# Designing a Minibinder for Ribosomal Protein uS7c

The target is small ribosomal subunit protein uS7c from Viridiplantae.

Target sequence: MNPFLNRLSNPNEDRLIEKLINLFMTSGKKAKSRAILYKVLLNLPVSVTSAVENVKPILEVRKVRIGGKTYEVPALLKAQRQETMAIRWIVQSAIQERKRHNTITRCLITEIVNASQRKGHARKKREDLHRKAEDNRAFLHYRWW

Starting binder: MSKIEKVFKEMVEEAQEEDDDEAVELVIEAIEIVLAAYRSRGGSSEIDEEVVKLLRELLAQLKAFKKRLRKQ

Computed backbone of the complex, before any changes:
Amino acid sequence: MNPFLNRLSNPNEDRLIEKLINLFMTSGKKAKSRAILYKVLLNLPVSVTSAVENVKPILEVRKVRIGGKTYEVPALLKAQRQETMAIRWIVQSAIQERKRHNTITRCLITEIVNASQRKGHARKKREDLHRKAEDNRAFLHYRWW
Amino acid sequence: MSKIEKVFKEMVEEAQEEDDDEAVELVIEAIEIVLAAYRSRGGSSEIDEEVVKLLRELLAQLKAFKKRLRKQ
């Protein structure tokens, strides 16, 4: 069934969709950007919620200077920032892959479907960030926050 | 007015204001997909019929607008 027809009844899905549109929208081409995103949503077989949940990072690294040296210290991400990073990675990955598929609509659908399946370029960005944070767990004692 | 009606009215207005041929085509395609989805669900309620009526009116409005642009 077409998920677009049901999006108004799920407030979390609606909220994530609006955030996706806002992050995709480019200044000066508002009408085109919105139309592209709604066309994506009309053809999307999975929820945006599932894609975002599977791409959200939990950890990042922050730079801390001690004694003239800089350390990358693991840090927990707040829930809103987790969402923003996930959505941004999905959009950026689709834009970077556009040449292969010839349309941004196809690239976005592919990236969102792959994300919902815990694969794809946005998911890889999450895994790489978590690996970096884990590699630096020895520096947790430099945390000042 | 339903969320679907508001969204498509706004998209039609934006596409016409920006006078963007690509945006007009994209909104036409989106309306046609939604209309097809209503047709495939079978039966309809009074609210669904009002939404379908508005979408058909917006579609006609955009197609007329597109025809004007081609003559320029």

Every structure and outcome here is a computed prediction, unconfirmed by experiment.

## Trial 1: V34I

Q: Binder Val34, in helix 2, rests against target Leu42. How does V34I compare with the template, the best design so far and initially the starting binder?

A: It is predicted to outperform the template and replaces it. Ile34 keeps the Leu42 contact, and binder Met11 and Ala37 gain contacts with target Ala35 and Asn2, respectively. The extra carbon may fill this hydrophobic spot better.

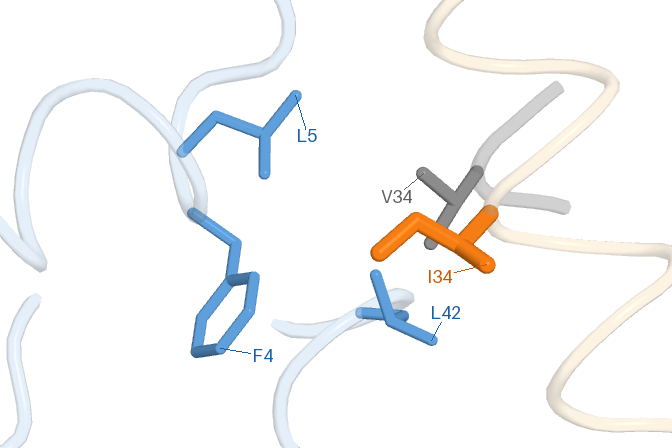
V34I beside target Phe4, Leu5 and Leu42, with the old side chain gray, the new one orange and target residues blue. The close-ups each come from a single predicted structure, whose polar contacts are dashed; the text follows the consensus of the predictions, so the two can differ.

## Trial 2: L26W

Q: Binder Leu26, in helix 2, packs against target Lys32 and Ile36. Could L26W cost the binder some grip?

A: Yes, the predicted grip loosens sharply, and the template stands. Trp26 cannot be placed with confidence, so its contacts are unknown. Its double ring may be too bulky here.

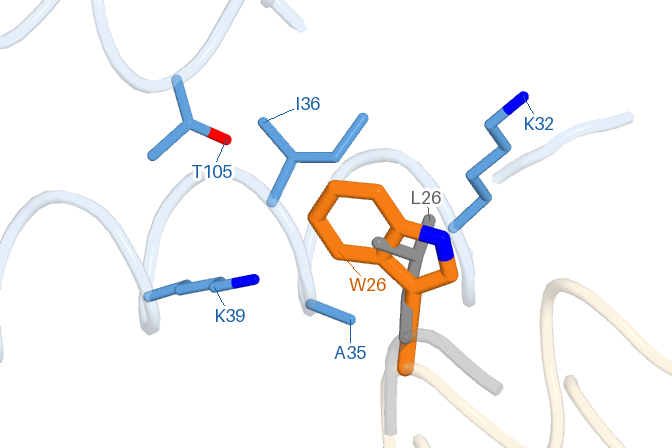
L26W with target Lys32, Ala35, Ile36 and Lys39.

## Trial 3: A30L and I33M

Q: In binder helix 2, Ala30 grazes target Ala35, Lys39 and Leu42, while Ile33 contacts Leu42. Do A30L and I33M undermine the template?

A: No, they are predicted to build on it, and both are carried forward. Leu30 sits against target Ala35, Tyr38 and Lys39, and Met33 spans Lys39 and Leu42. Fuller nonpolar packing may outweigh the salt bridges lost elsewhere, though neither substitution can be credited alone.

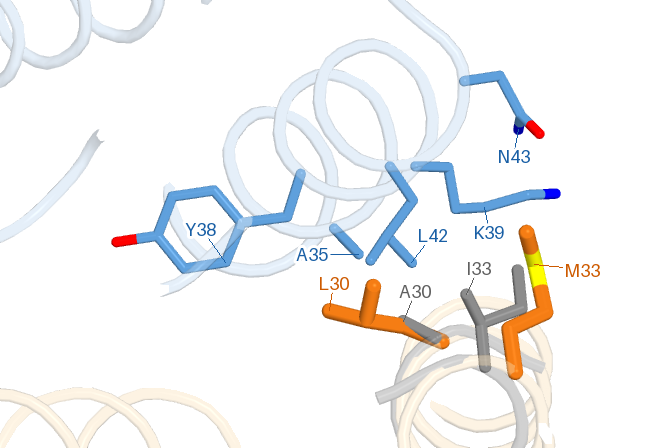
A30L and I33M with target Ala35, Tyr38, Lys39 and Leu42.

## Trial 4: E18D and E22R

Q: Binder Glu18, in helix 1, leans on target Lys29, and binder Glu22, in helix 2, forms a salt bridge with target Lys32. Do E18D and E22R enhance binding?

A: No, predicted binding falls steeply, and both are discarded. Asp18 gains a salt bridge to target Lys29, while Arg22 touches Lys32 without the former charge pairing. Setting two positive charges together is the likelier culprit.

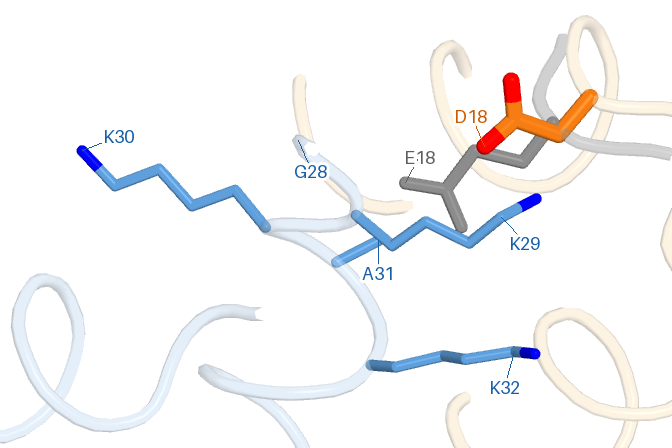
E18D with target Lys29, Lys30 and Lys32.

## Trial 5: K3L and R41F

Q: Binder Lys3, in helix 1, forms a salt bridge with target Asp14, while binder Arg41, in helix 2, has no consistent partner. How do K3L and R41F affect the design?

A: It is predicted to underperform the template badly and is dropped. Phe41 meets target Pro3, but Leu3 makes no lasting contact. The lost charge pair may matter more than the new ring contact.

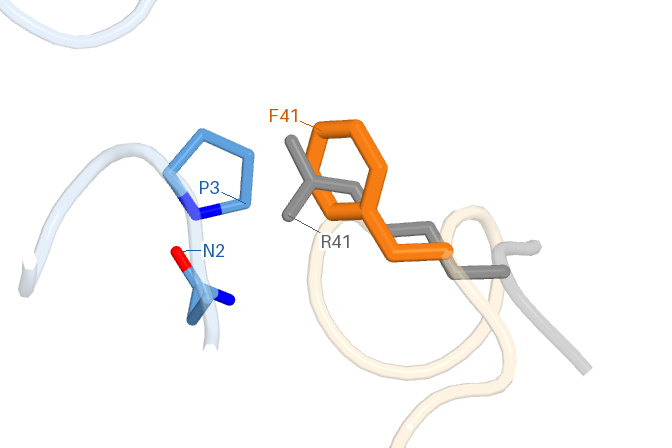
R41F with target Asn2 and Pro3.

## Trial 6: I4E and L26S

Q: Binder Ile4, in helix 1, packs against target Leu5 and Leu8, and binder Leu26 against target Lys32 and Ile36. Could I4E and L26S weaken the grip?

A: Yes, the modelled grip loosens greatly, so neither is kept. Glu4 retains only target Leu5, and Ser26 just brushes Lys32 and Ala35. Both put polar groups on greasy surfaces, and either could be responsible.

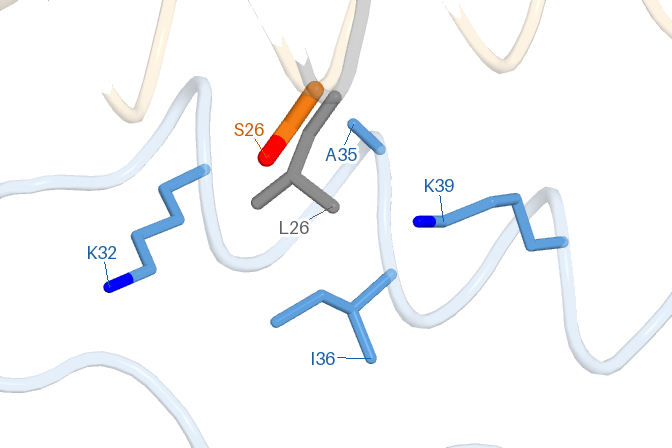
L26S with target Lys32, Ala35 and Ile36.

## Trial 7: E18D and M33Q

Q: Binder Glu18 touches target Lys29, and binder Met33 lies across target Lys39 and Leu42. Do E18D and M33Q undermine the template?

A: No, the variant is predicted to keep pace, and the template stays. Asp18 pairs with target Lys29, while Gln33 only skims Lys39, Leu42 and Asn43. The effects may be small or may cancel. Tolerance of Asp18 here casts more suspicion on E22R in trial 4.

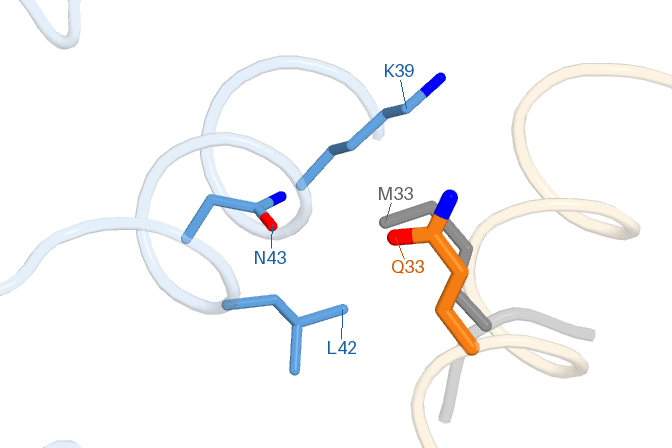
M33Q with target Lys39, Leu42 and Asn43.

## Trial 8: A37V

Q: Binder Ala37, in helix 2, has no persistent contact in this template. Does A37V enhance binding?

A: No, predicted binding is essentially unaltered, and Ala37 remains. Val37 scarcely reaches target Asn2, so its added carbons probably bury little surface.

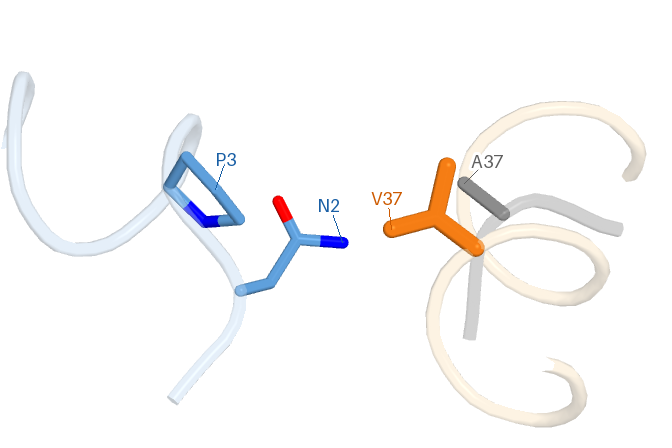
A37V with target Asn2 and Pro3.

## Trial 9: K3L

Q: Binder Lys3 pairs with target Asp14. How does K3L alone compare with the template?

A: It is predicted to do far worse and is rejected. Leu3 finds no stable partner, and binder Val7 and Phe8 lose target Arg34 and Tyr38, respectively. The salt bridge may help seat helix 1. K3L alone could account for trial 5, leaving the effect of R41F unknown.

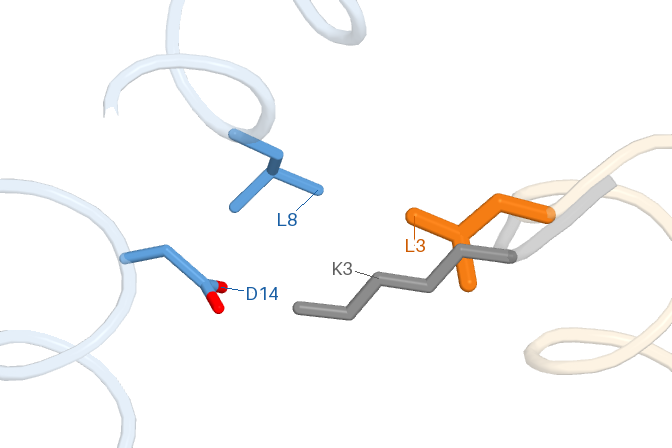
K3L with target Leu8 and Asp14.

## Trial 10: E14L and E29N

Q: Binder Glu14, in helix 1, rests on target Lys30 and Ala31, and binder Glu29, in helix 2, forms a salt bridge with target Lys39. Could E14L and E29N cost some grip?

A: Yes, the predicted grip is much looser, and the template holds. Leu14 keeps only target Ala31, Asn29 has no regular partner, and several helix 1 contacts disappear. Removing two acids from a lysine-rich face probably hurts, though their shares cannot be separated.

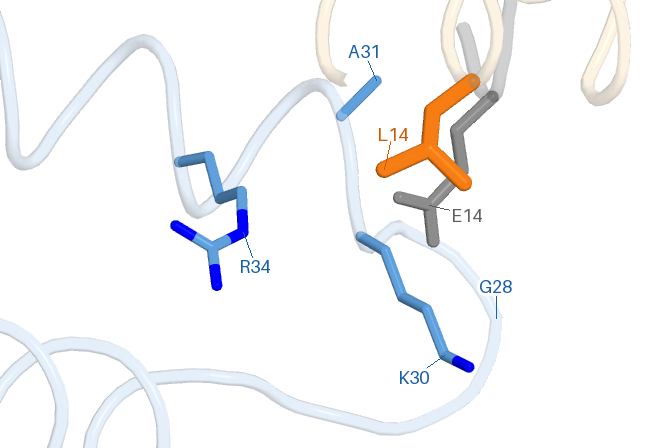
E14L with target Lys30, Ala31 and Arg34.

## Trial 11: A23L and L30V

Q: In binder helix 2, Ala23 touches target Lys32, and Leu30 touches target Ala35, Tyr38 and Lys39. Do A23L and L30V undermine the template?

A: No, they are predicted to improve on it and form the new template. Leu23 covers target Ala31 and Lys32, while Val30 keeps only Lys39. Binder Met11 regains target Tyr38, and binder Lys3 adds a salt bridge to target Glu18. Shifting bulk along the helix may improve the fit, but neither substitution is tested alone.

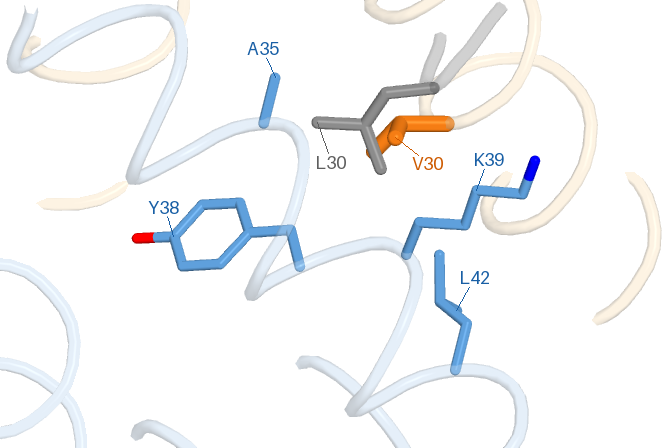
L30V with target Ala35, Tyr38 and Lys39.

## Trial 12: L26E and V51K

Q: Binder Leu26 now sits on target Ala35 and Ile36, while binder Val51, in helix 3, has no consistent target contact. Do L26E and V51K enhance binding?

A: No, they reduce predicted binding and are set aside. Glu26 only grazes target Ala35 and Lys39, and Lys51 finds no partner. Lost hydrophobic packing at position 26 is a plausible cause, although Lys51 could also disturb the binder's fold.

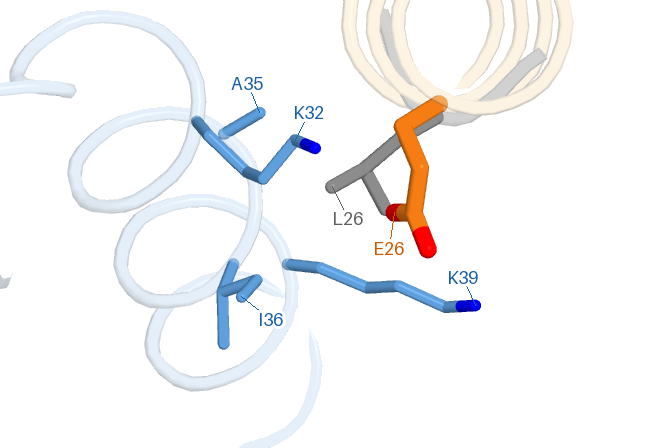
L26E with target Ala35, Ile36 and Lys39.

## Trial 13: K3I

Q: Binder Lys3 now pairs with target Asp14 and Glu18, while lying near the positive target Arg34. How does K3I compare with the template?

A: It is predicted to underperform, so Lys3 stays. Ile3 makes no lasting contact. Any relief from repulsion by target Arg34 apparently fails to repay two lost salt bridges.

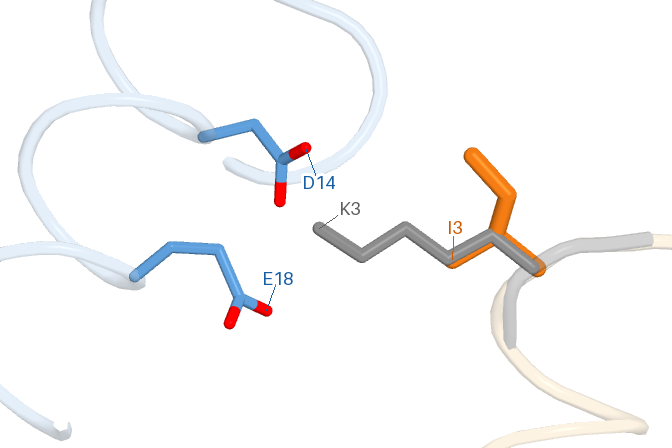
K3I with target Asp14 and Glu18.

## Trial 14: L26A and R41Q

Q: Binder Leu26 packs against target Ala35 and Ile36, and binder Arg41 against target Pro3. Could L26A and R41Q loosen the grip?

A: Yes, the computed grip loosens, and the template is retained. Gln41 keeps target Pro3 and hydrogen-bonds to the backbone of Met1 and Asn2, but Ala26 hardly reaches Ala35. The gap left at position 26 may cost more than those bonds return.

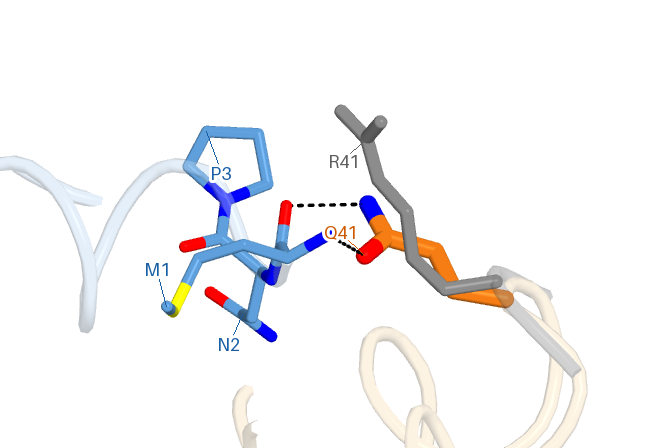
R41Q with target Met1, Asn2 and Pro3.

## Trial 15: K3E and M33F

Q: Binder Lys3 bridges target Asp14 and Glu18, and binder Met33 contacts target Leu42. Do K3E and M33F undermine the template?

A: Yes, they are predicted to undermine it severely and are dropped. Glu3 has no steady partner and is probably repelled by the two target acids. Phe33 keeps target Leu42, but binder Ile34 loses it, so crowding by the ring may contribute.

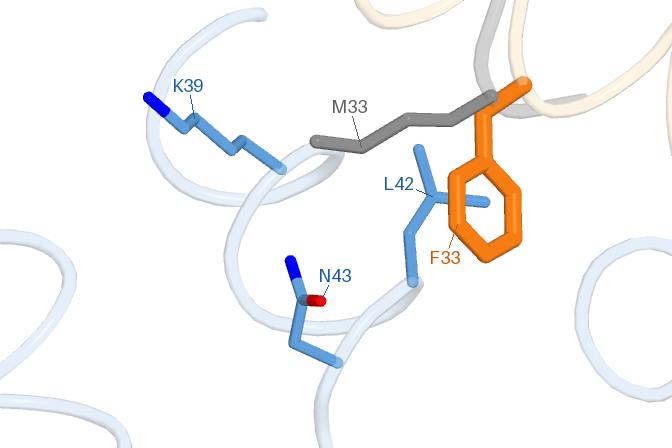
M33F with target Lys39, Leu42 and Asn43.

## Trial 16: M11Q and D48Y

Q: Binder Met11, in helix 1, nestles among target Ala31, Arg34, Ala35 and Tyr38. Binder Asp48, in helix 3, brushes target Met1 and Leu5. Do M11Q and D48Y enhance binding?

A: No, predicted binding is reduced, and neither is adopted. Gln11 touches target Arg34 and hydrogen-bonds to the Ala31 backbone, but loses Ala35 and Tyr38. Tyr48 packs against target Leu5 and Asn6 and hydrogen-bonds to Asn6 and Ser9. These gains may not replace methionine's broad nonpolar contact.

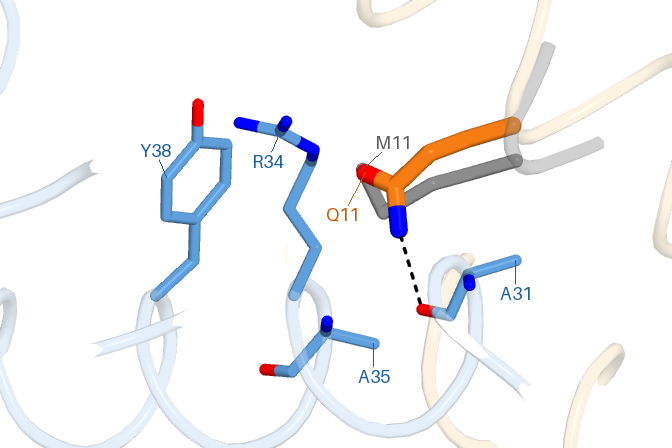
M11Q with target Ala31, Arg34, Ala35 and Tyr38.

## Trial 17: E18D

Q: Binder Glu18 has no persistent target contact in this template. How does E18D alone affect the design?

A: It is predicted to roughly match the template, which stays. Asp18 also lacks a partner, and shortening an unengaged side chain while keeping its charge probably changes little.

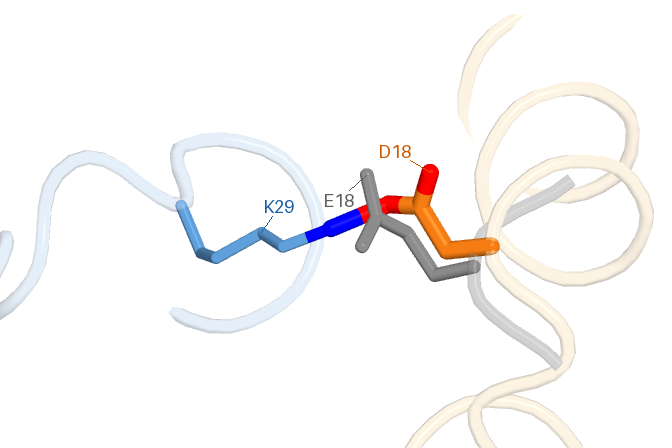
E18D near target Lys29.

## Trial 18: L26W

Q: Binder Leu26 rests on target Ala35 and Ile36. Could L26W cost grip now that the binder carries Leu23, Val30 and Met33?

A: Yes, the predicted grip loosens sharply again, and Leu26 stays. Trp26 contacts target Ala35, Ile36 and Lys39, but binder Ile4 loses target Leu5. The large ring may tilt the binder out of its best position.

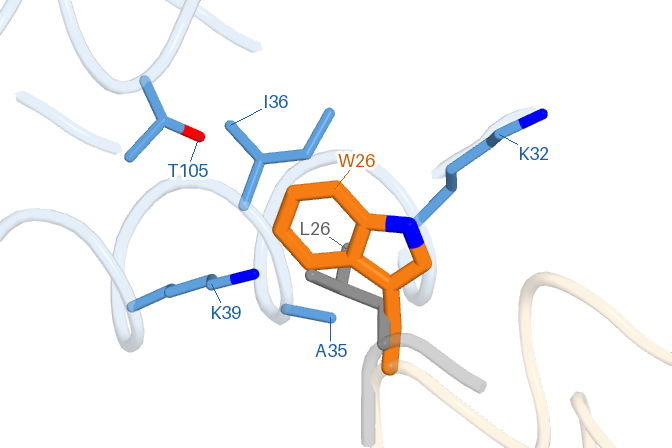
L26W with target Ala35, Ile36 and Lys39.

## What the target wants from a binder

The best design comes from trial 11 and carries A23L, A30V, I33M and V34I relative to the start. It is predicted to bind far better than the starting design, with a confidently modelled interface.

Final binder: MSKIEKVFKEMVEEAQEEDDDELVELVIEVIEMILAAYRSRGGSSEIDEEVVKLLRELLAQLKAFKKRLRKQ

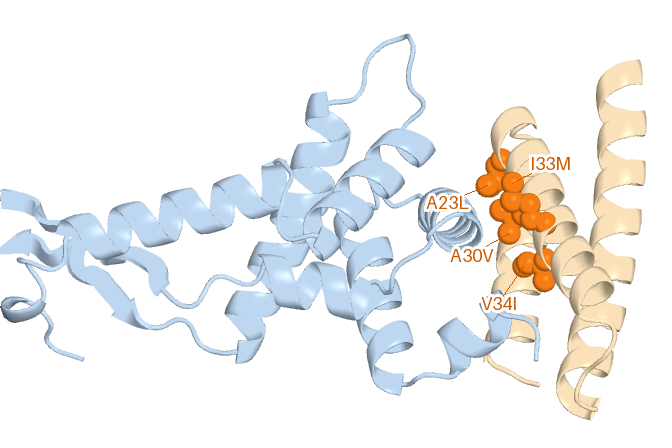
The final complex, with the target pale blue, the binder pale orange and side chains that differ from the start as orange spheres.

The predictions favor medium-sized nonpolar side chains along binder helix 2: Leu23 on target Ala31 and Lys32, Leu26 on Ala35 and Ile36, Val30 on Lys39, Met33 on Leu42, and Ile34 on Phe4 and Leu42. In helix 1, binder Ile4 covers target Leu5 and Leu8, while binder Val7, Phe8 and Met11 gather around target Tyr38.

They also favor complementary charges. Binder position 3 needs a positive side chain facing target Asp14 and Glu18. Acids at binder positions 22 and 29 suit target Lys32 and Lys39, though these are only changed alongside other substitutions. Binder positions 18 and 37 tolerate conservative changes.

The predictions argue against neutral or acidic residues at binder position 3 and against tryptophan at 26. Variants with small or polar residues at 26, or polar ones at 4 or 11, also fare worse, although each carries a second substitution.